Scientist: Which surface of the bacterial xanthine phosphoribosyltransferase does this nanobody cover? Here are the sequences, each numbered sequentially rather than by an antibody scheme.

Target: MSKVKVRLEFHTISARLRELKLPEVDVVVGIARGGIVPASMVAHQLGVPLVLLHLNYRDDHNRPQRPQPQLLQPIPFDPTGKRVLLVDDVSVTGATLQAAQTYLKGATLTTLTLKGKADLVLFPEVHDCVDWPWRVE

Starting binder: QVQLQESGGGLVQAGGSLRLSCAASGSIDDFNAKGWYRQAPGKEREFVAAILWSGGTEYADSVKGRFTISRDNAKNTVYLQMNSLKPEDTAVYYCAVAKQYGSPPEYWGQGTQVTVSS

Modelled complex:
């Protein structure tokens, strides 16, 4: 059985980021782990600080339940009154982005993903699995 | 194909309120930005308010604190609550949807007249 993957290179991703009309923000927040590289790239482009959110999906009894993302560490800044760009690599249902938003109350929030559902999507035309240039095989 | 229908426009005295509604006849779930624009006679169409996929909102400076955009996803409907109306708010108000933040609108409603008398 063949697997369908789309290869996207760093230079293609960077070029698409430069074409987007990005909001003015005070900080970029990346959702680890998938969001680390995209958030770093956009924080560099915008010249603003980067913060990472580490969310835990494990249940408390090791039973099959819906994961409930929880913040592993306190947010290292006060989000009140800040303009935040929240970044992940892929958002299928939006659940991870919505969970991360609960930890950013008081901020003016815009969401960005490379693929899937967000306020801004870098590759809205790409539906297949993507072979990201930063992935180690 | 998407059709957008505005309602709720009319004549109101300065200081009054109106609530505009925009009902979509087709699915607008694939549009990550939904909002309102307005056009006064002899002027270019200008942005008023938007609501994003995340629920985040944006407003033109001229309406901040007076207008509130909201939505009901189950009803495929977007609303604009307009309070403390001024004569300079007189315009045709258009509902619009765009693929995402910063993109030009792809579909427009026919517009609804709002007239604010002094």
């Amino acid at each position: 059985m063949s697997k369908v993957k789309v290869r996207l290179e760093f230079h293609t991703i960077s070029a698409r980021l430069r074409e987007l009309k990005l909001p003015e923000v005070d900080v970029v927040v990346g959702i680890a782990r998938g969001g680390i590289v995209p958030a770093s790239m956009v924080a560099h482009q915008l010249g603003v600080p980067l913060v990472l959110l580490h969310l835990n999906y494990r249940d408390d009894h090791n039973r099959p339940q819906r994961p409930q993302p929880q913040l592993l560490q306190p947010i290292p800044f006060d989000p009140t009154g800040k303009r935040v760009l929240l970044v992940d690599d892929v958002s299928v249902t939006g659940a991870t982005l919505q969970a991360a938003q609960t930890y950013l109350k008081g901020a003016t929030l815009t969401t960005l993903t490379l693929k899937g559902k967000a306020d801004l999507v870098l590759f809205p035309e790409v539906h297949d699995c993507v072979d990201w240039p930063w992935r180690v095989e | 194909q998407v059709q957008l229908q505005e309602s709720g426009g009319g004549l109101v005295q300065a200081g009054g309120s109106l609530r505009l509604s925009c009902a979509a006849s087709g699915s607008i779930d694939d549009f990550n930005a939904k909002g309102w624009y307005r056009q006064a006679p002899g002027k270019e169409r200008e942005f008023v308010a938007a609501i994003l996929w995340s629920g985040g909102t944006e407003y033109a400076d001229s309406v901040k604190g007076r207008f509130t955009i909201s939505r009901d996803n189950a009803k495929n409907t977007v609303y604009l609550q307009m309070n403390s109306l001024k004569p300079e708010d007189t315009a045709v108000y258009y509902c619009a949807v765009a693929k995402q933040y910063g993109s030009p609108p792809e579909y427009w409603g026919q517009g609804t007249q709002v007239t604010v008398s002094s």

Colleague: Mainly the target's loop from K117 to V121, along with nearby G94 and the helix residue L97. All three of the binder's CDR loops reach this patch. The structures and binding effects here are computed, not measured. Each candidate is compared with the parent, the best design so far.

Scientist: What does Q100→S, in CDR3, do to binding?

Colleague: It is predicted to enhance binding. Glutamine lies against target L120 and V121 and hydrogen-bonds to the V121 backbone. Serine gives up L120 but keeps the rest, while binder N32 gains a hydrogen bond to the target's G116 backbone and W53 reaches target Q98. The shorter side chain may let the binder settle more snugly. This becomes the parent.

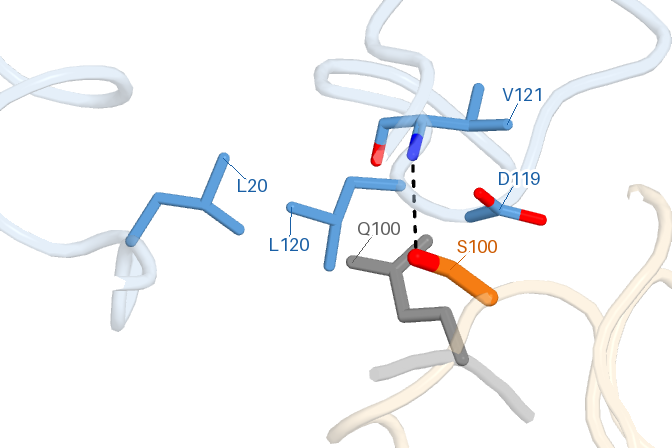
Q100→S near target L120 and V121, with the old side chain gray, the new one orange and target residues blue. In every panel, a dashed line is a polar contact in that particular model; the description keeps to bonds found in a majority of the models.

Scientist: How does L52→E, in CDR2, rank against the parent?

Colleague: Far below it in predicted binding. Leucine rests against target D119, whereas the glutamate candidate has no reliable docking position. Placing one negative charge beside another is a likely cause. L52 stays.

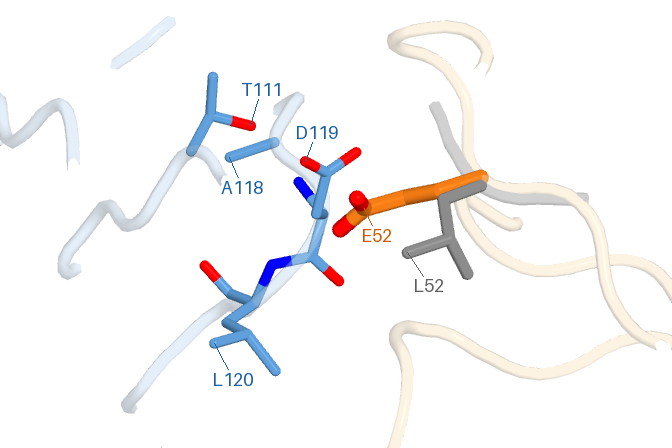
L52→E laid onto the parent's pose, near target A118, D119 and L120.

Scientist: Might D30→Q, G56→L and Y101→R together bind more poorly?

Colleague: No, they are expected to bind better. Position 30 in CDR1 makes no lasting contact either way. In CDR2, leucine grazes target L109 and T110, where glycine had no stable contact. In CDR3, arginine keeps tyrosine's backbone hydrogen bond with target D119 and its contact with L120. A more positive binder may suit the region around D119, but no single substitution can take the credit. All three carry forward.

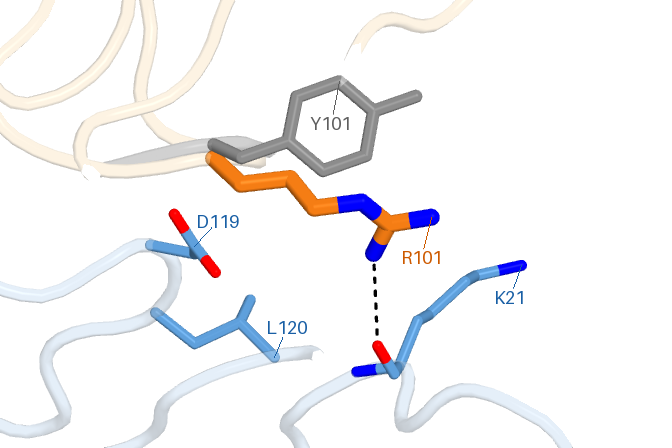
Y101→R near target K21, D119 and L120.

Scientist: Is binding enhanced by combining L52→F, S100→K and S103→G?

Colleague: No, predicted binding is greatly diminished. In the parent, L52 meets target D119, S100 bonds to the V121 backbone, and S103 in CDR3 brushes target P124. The candidate cannot be placed with confidence, and this combination doesn't reveal which substitution is responsible. The parent stands.

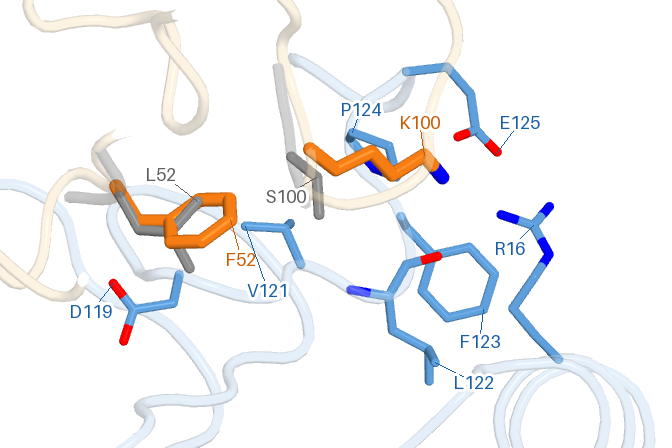
S100→K and L52→F laid onto the parent's pose, near target D119, V121 and P124.

Scientist: Should L52→F alone go into affinity maturation?

Colleague: Yes, it boosts predicted binding and gives the new parent. Phenylalanine sits against target D119 as leucine does, and binder L56 now meets D119 too. The broad, uncharged ring may fill this space better. The preceding loss therefore probably involves S100→K, S103→G or the combination.

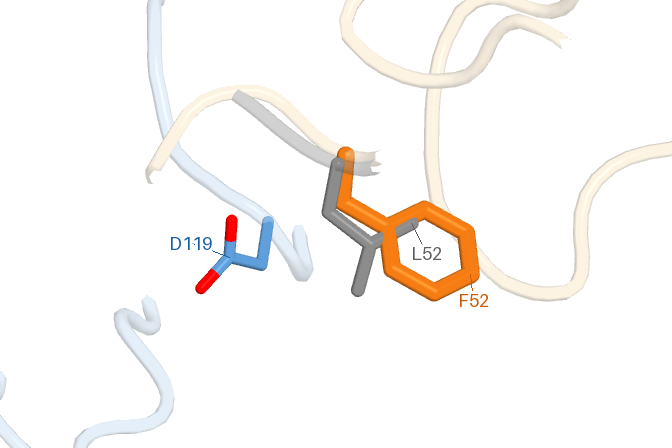
L52→F beside target D119.

Scientist: True or false: R101→L would cost some binding.

Colleague: True, a loss is predicted, so R101 stays. Leucine keeps the backbone bond with target D119 and the contact with L120, and binder S100 even gains a bond to the D119 backbone. The contacts don't explain the drop, though losing a positive charge near D119 might.

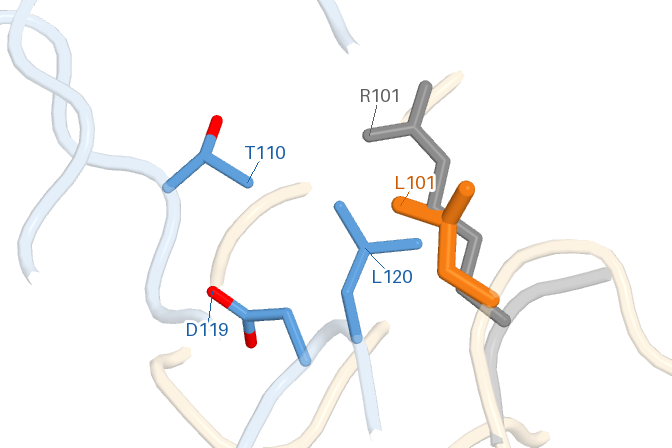
R101→L near target T110, D119 and L120.

Scientist: What is the effect of K99→R, in CDR3?

Colleague: It leaves computed binding about the same. Both long, positively charged side chains lean on target P124, so they seem able to do the same job. The parent keeps K99.

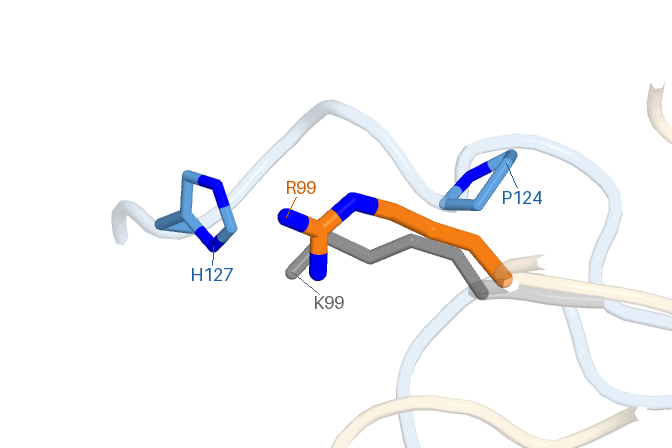
K99→R near target P124 and H127.

Scientist: Where does S54→P, in CDR2, rank?

Colleague: Far below the parent in the predictions, so it is dropped. Serine hydrogen-bonds to target D119 through both its backbone and its hydroxyl. Proline has neither an amide hydrogen nor a hydroxyl to donate, and it constrains the loop, which may be why no convincing complex emerges.

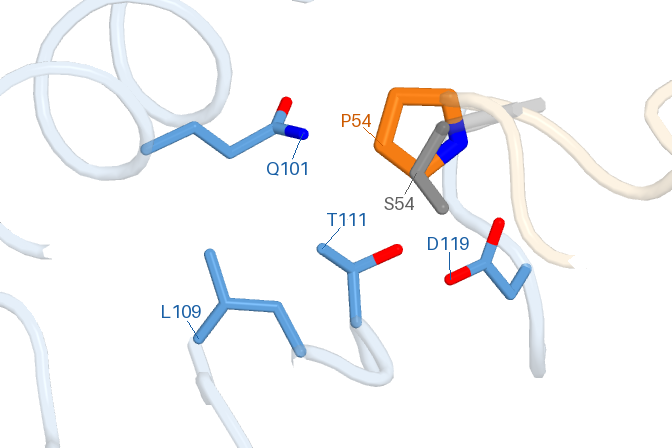
S54→P laid onto the parent's pose, near target Q101, T111 and D119.

Scientist: Might S54→Y weaken binding?

Colleague: Yes, much poorer binding is expected, again without a dependable pose. Tyrosine has a hydroxyl, but at the far end of a bulky ring, probably unable to reproduce serine's close grip on target D119. S54 remains.

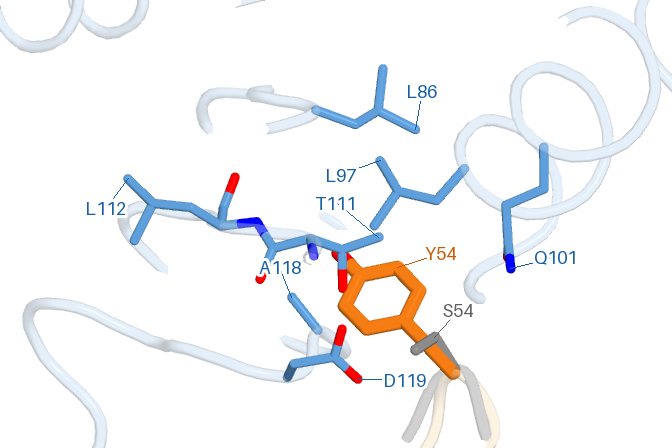
S54→Y laid onto the parent's pose, near target L97, Q101, T111 and D119.

Scientist: Do W53→F, S54→D and R101→Y together improve binding?

Colleague: No, modelled binding falls sharply, and the binder's placement is uncertain. The parent's W53, in CDR2, spreads across target G94, L97, Q98, K117 and A118, while its backbone, S54 and R101 all bond to D119. A smaller ring, an acid beside D119 and a lost positive charge could each hurt, but their effects can't be separated. None is kept.

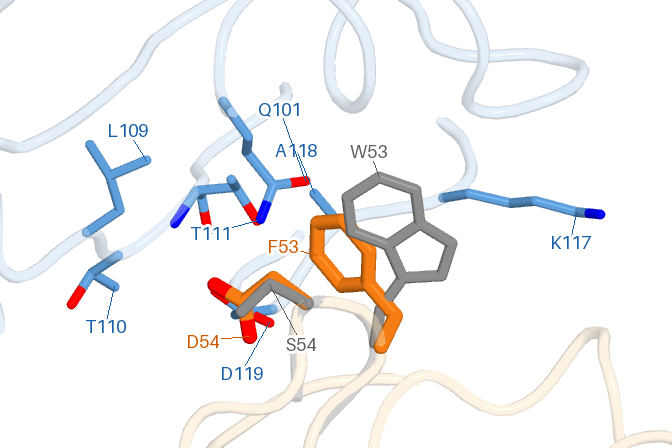
W53→F and S54→D laid onto the parent's pose, near target K117, A118 and D119.

Scientist: Should L56→Q, K99→R and S100→Q go forward as a set?

Colleague: No, they are predicted to undermine binding severely. Position 56 shifts from target T110 and D119 to T108 and L109, and position 99 loses target P124. Q100 adds contact with target L120, but binder N32 loses its bond to the G116 backbone. New hydrogen bonds, from binder S54 to target Q101 and binder R101 to target T110, apparently don't compensate. K99→R is neutral alone, so suspicion falls on the other two or the combination.

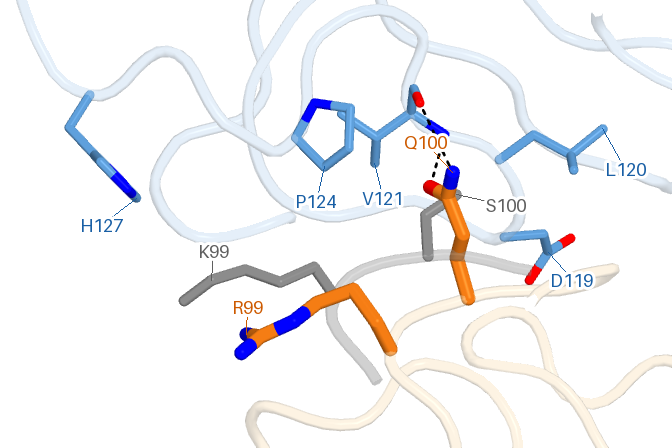
S100→Q and K99→R near target L120, V121 and P124.

Scientist: True or false: R101→H gives up some binding.

Colleague: True, according to the prediction. Histidine preserves the backbone bond with target D119 and the contact with L120, so the contacts offer no explanation. It is shorter than arginine and mostly uncharged at neutral pH, which fits the idea that charge or reach matters. R101 is retained.

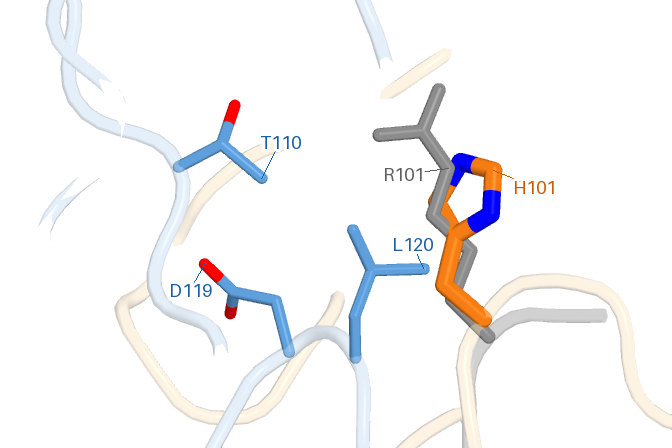
R101→H near target T110, D119 and L120.

Scientist: What does L56→W do?

Colleague: It impairs predicted binding, so L56 stays. Tryptophan keeps leucine's contacts with target T110 and D119 and adds P23, while binder R101 gains a bond to the target's K21 backbone. The large ring may fit awkwardly, but the contacts don't show why, and having more of them is no guarantee of a gain.

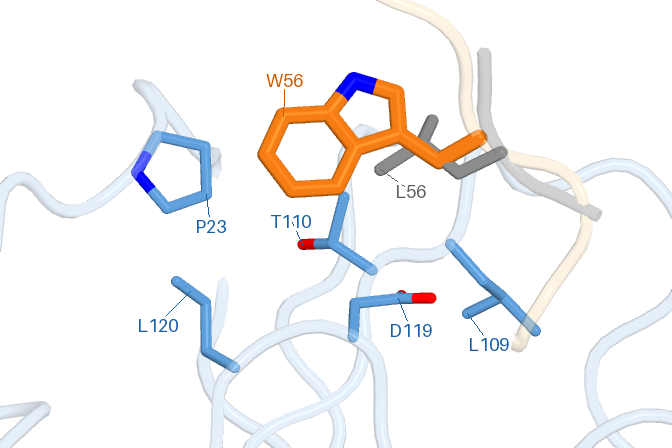
L56→W near target P23, T110 and D119.

Scientist: How does S100→Q by itself compare with the parent?

Colleague: Its predicted binding ranks far below, so serine stays. Glutamine keeps the bond to the target's V121 backbone and regains L120, but binder N32 loses its G116 bond and L56 loses D119. This mirrors the first candidate, suggesting that a longer side chain here unsettles the other loops. It could also account for much of the loss in the set with L56→Q and K99→R.

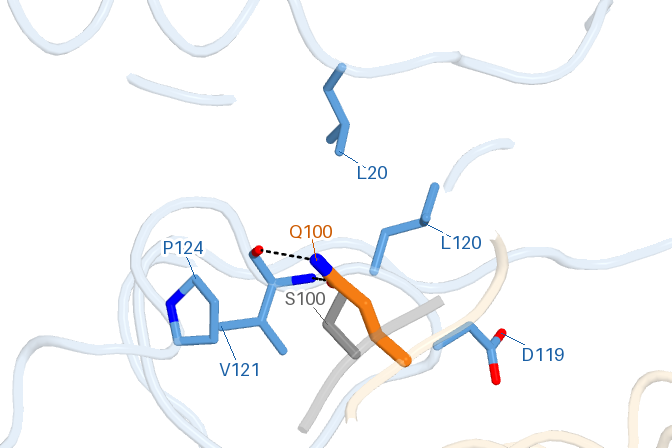
S100→Q near target L120, V121 and P124.

Scientist: Might N32→V, in CDR1, bind less well?

Colleague: Yes, far weaker binding is expected, with no trustworthy pose. Asparagine hydrogen-bonds to the target backbone at G116 and A118 and nestles against K117 and A118. Valine's side chain cannot form such bonds, which probably removes an anchor. N32 is kept.

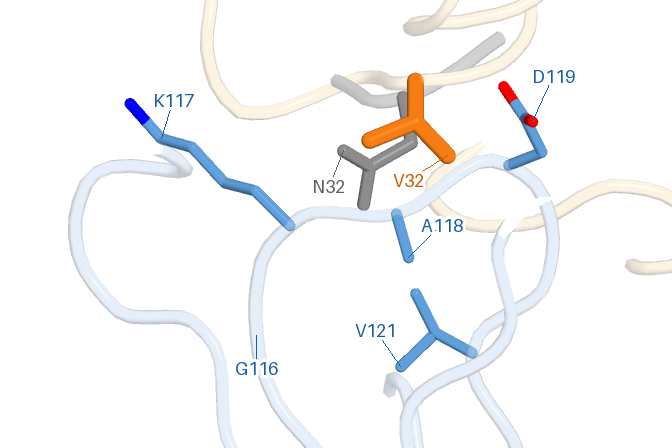
N32→V laid onto the parent's pose, near target G116, K117 and A118.

Scientist: Is binding enhanced by R101→F?

Colleague: No, it is greatly diminished in the prediction, and the parent stands. The backbone bond with target D119 and the contact with L120 persist, but binder L56 loses touch with D119. Like leucine and histidine, phenylalanine lacks arginine's firm positive charge, and its rigid ring may also disturb the fit.

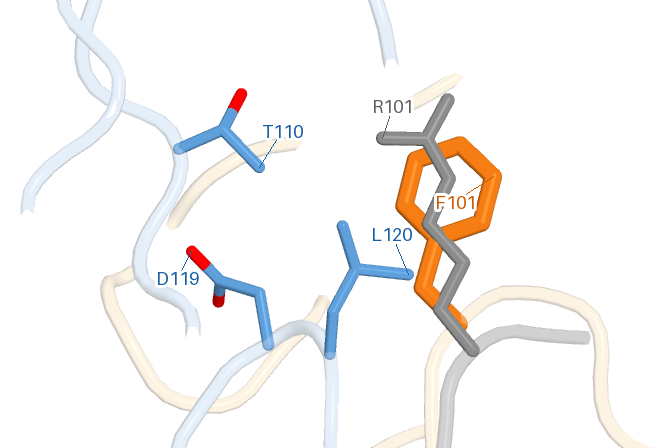
R101→F near target T110, D119 and L120.

Scientist: Which design comes out best overall?

Colleague: The one carrying D30→Q, L52→F, G56→L, Q100→S and Y101→R. It is predicted to bind far better than the starting design, and its interface is modelled with confidence.

Final binder: QVQLQESGGGLVQAGGSLRLSCAASGSIDQFNAKGWYRQAPGKEREFVAAIFWSGLTEYADSVKGRFTISRDNAKNTVYLQMNSLKPEDTAVYYCAVAKSRGSPPEYWGQGTQVTVSS

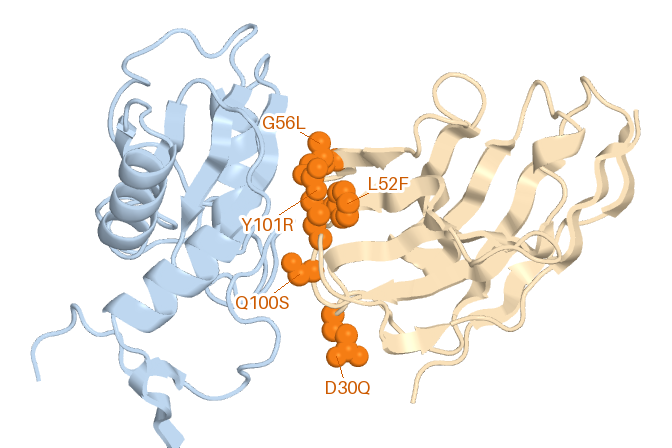
The final complex, with the target pale blue, the binder pale orange and side chains that differ from the start as orange spheres.

Scientist: So what does this target want from a binder?

Colleague: The predictions favor a close, hydrogen-bonded fit along the target's G116 to V121 loop, centred on D119. On the binder, that means asparagine at 32 to bond with the loop's backbone and a small hydrogen-bond donor, serine, at 54 to hold D119. Uncharged, hydrophobic F52 and medium-sized L56 flank that aspartate. W53 supplies broad contact toward the neighbouring helix, though it is never varied alone. In CDR3, they favor compact serine at 100 against target V121 and positively charged arginine at 101 beside L120, while either lysine or arginine serves at 99.

They disfavor an acid at 52, proline or a bulky ring at 54, valine at 32, tryptophan at 56, glutamine at 100, and leucine, histidine or phenylalanine at 101. Above all, they favor side chains that preserve the shared grip on that target loop over ones that merely add contacts.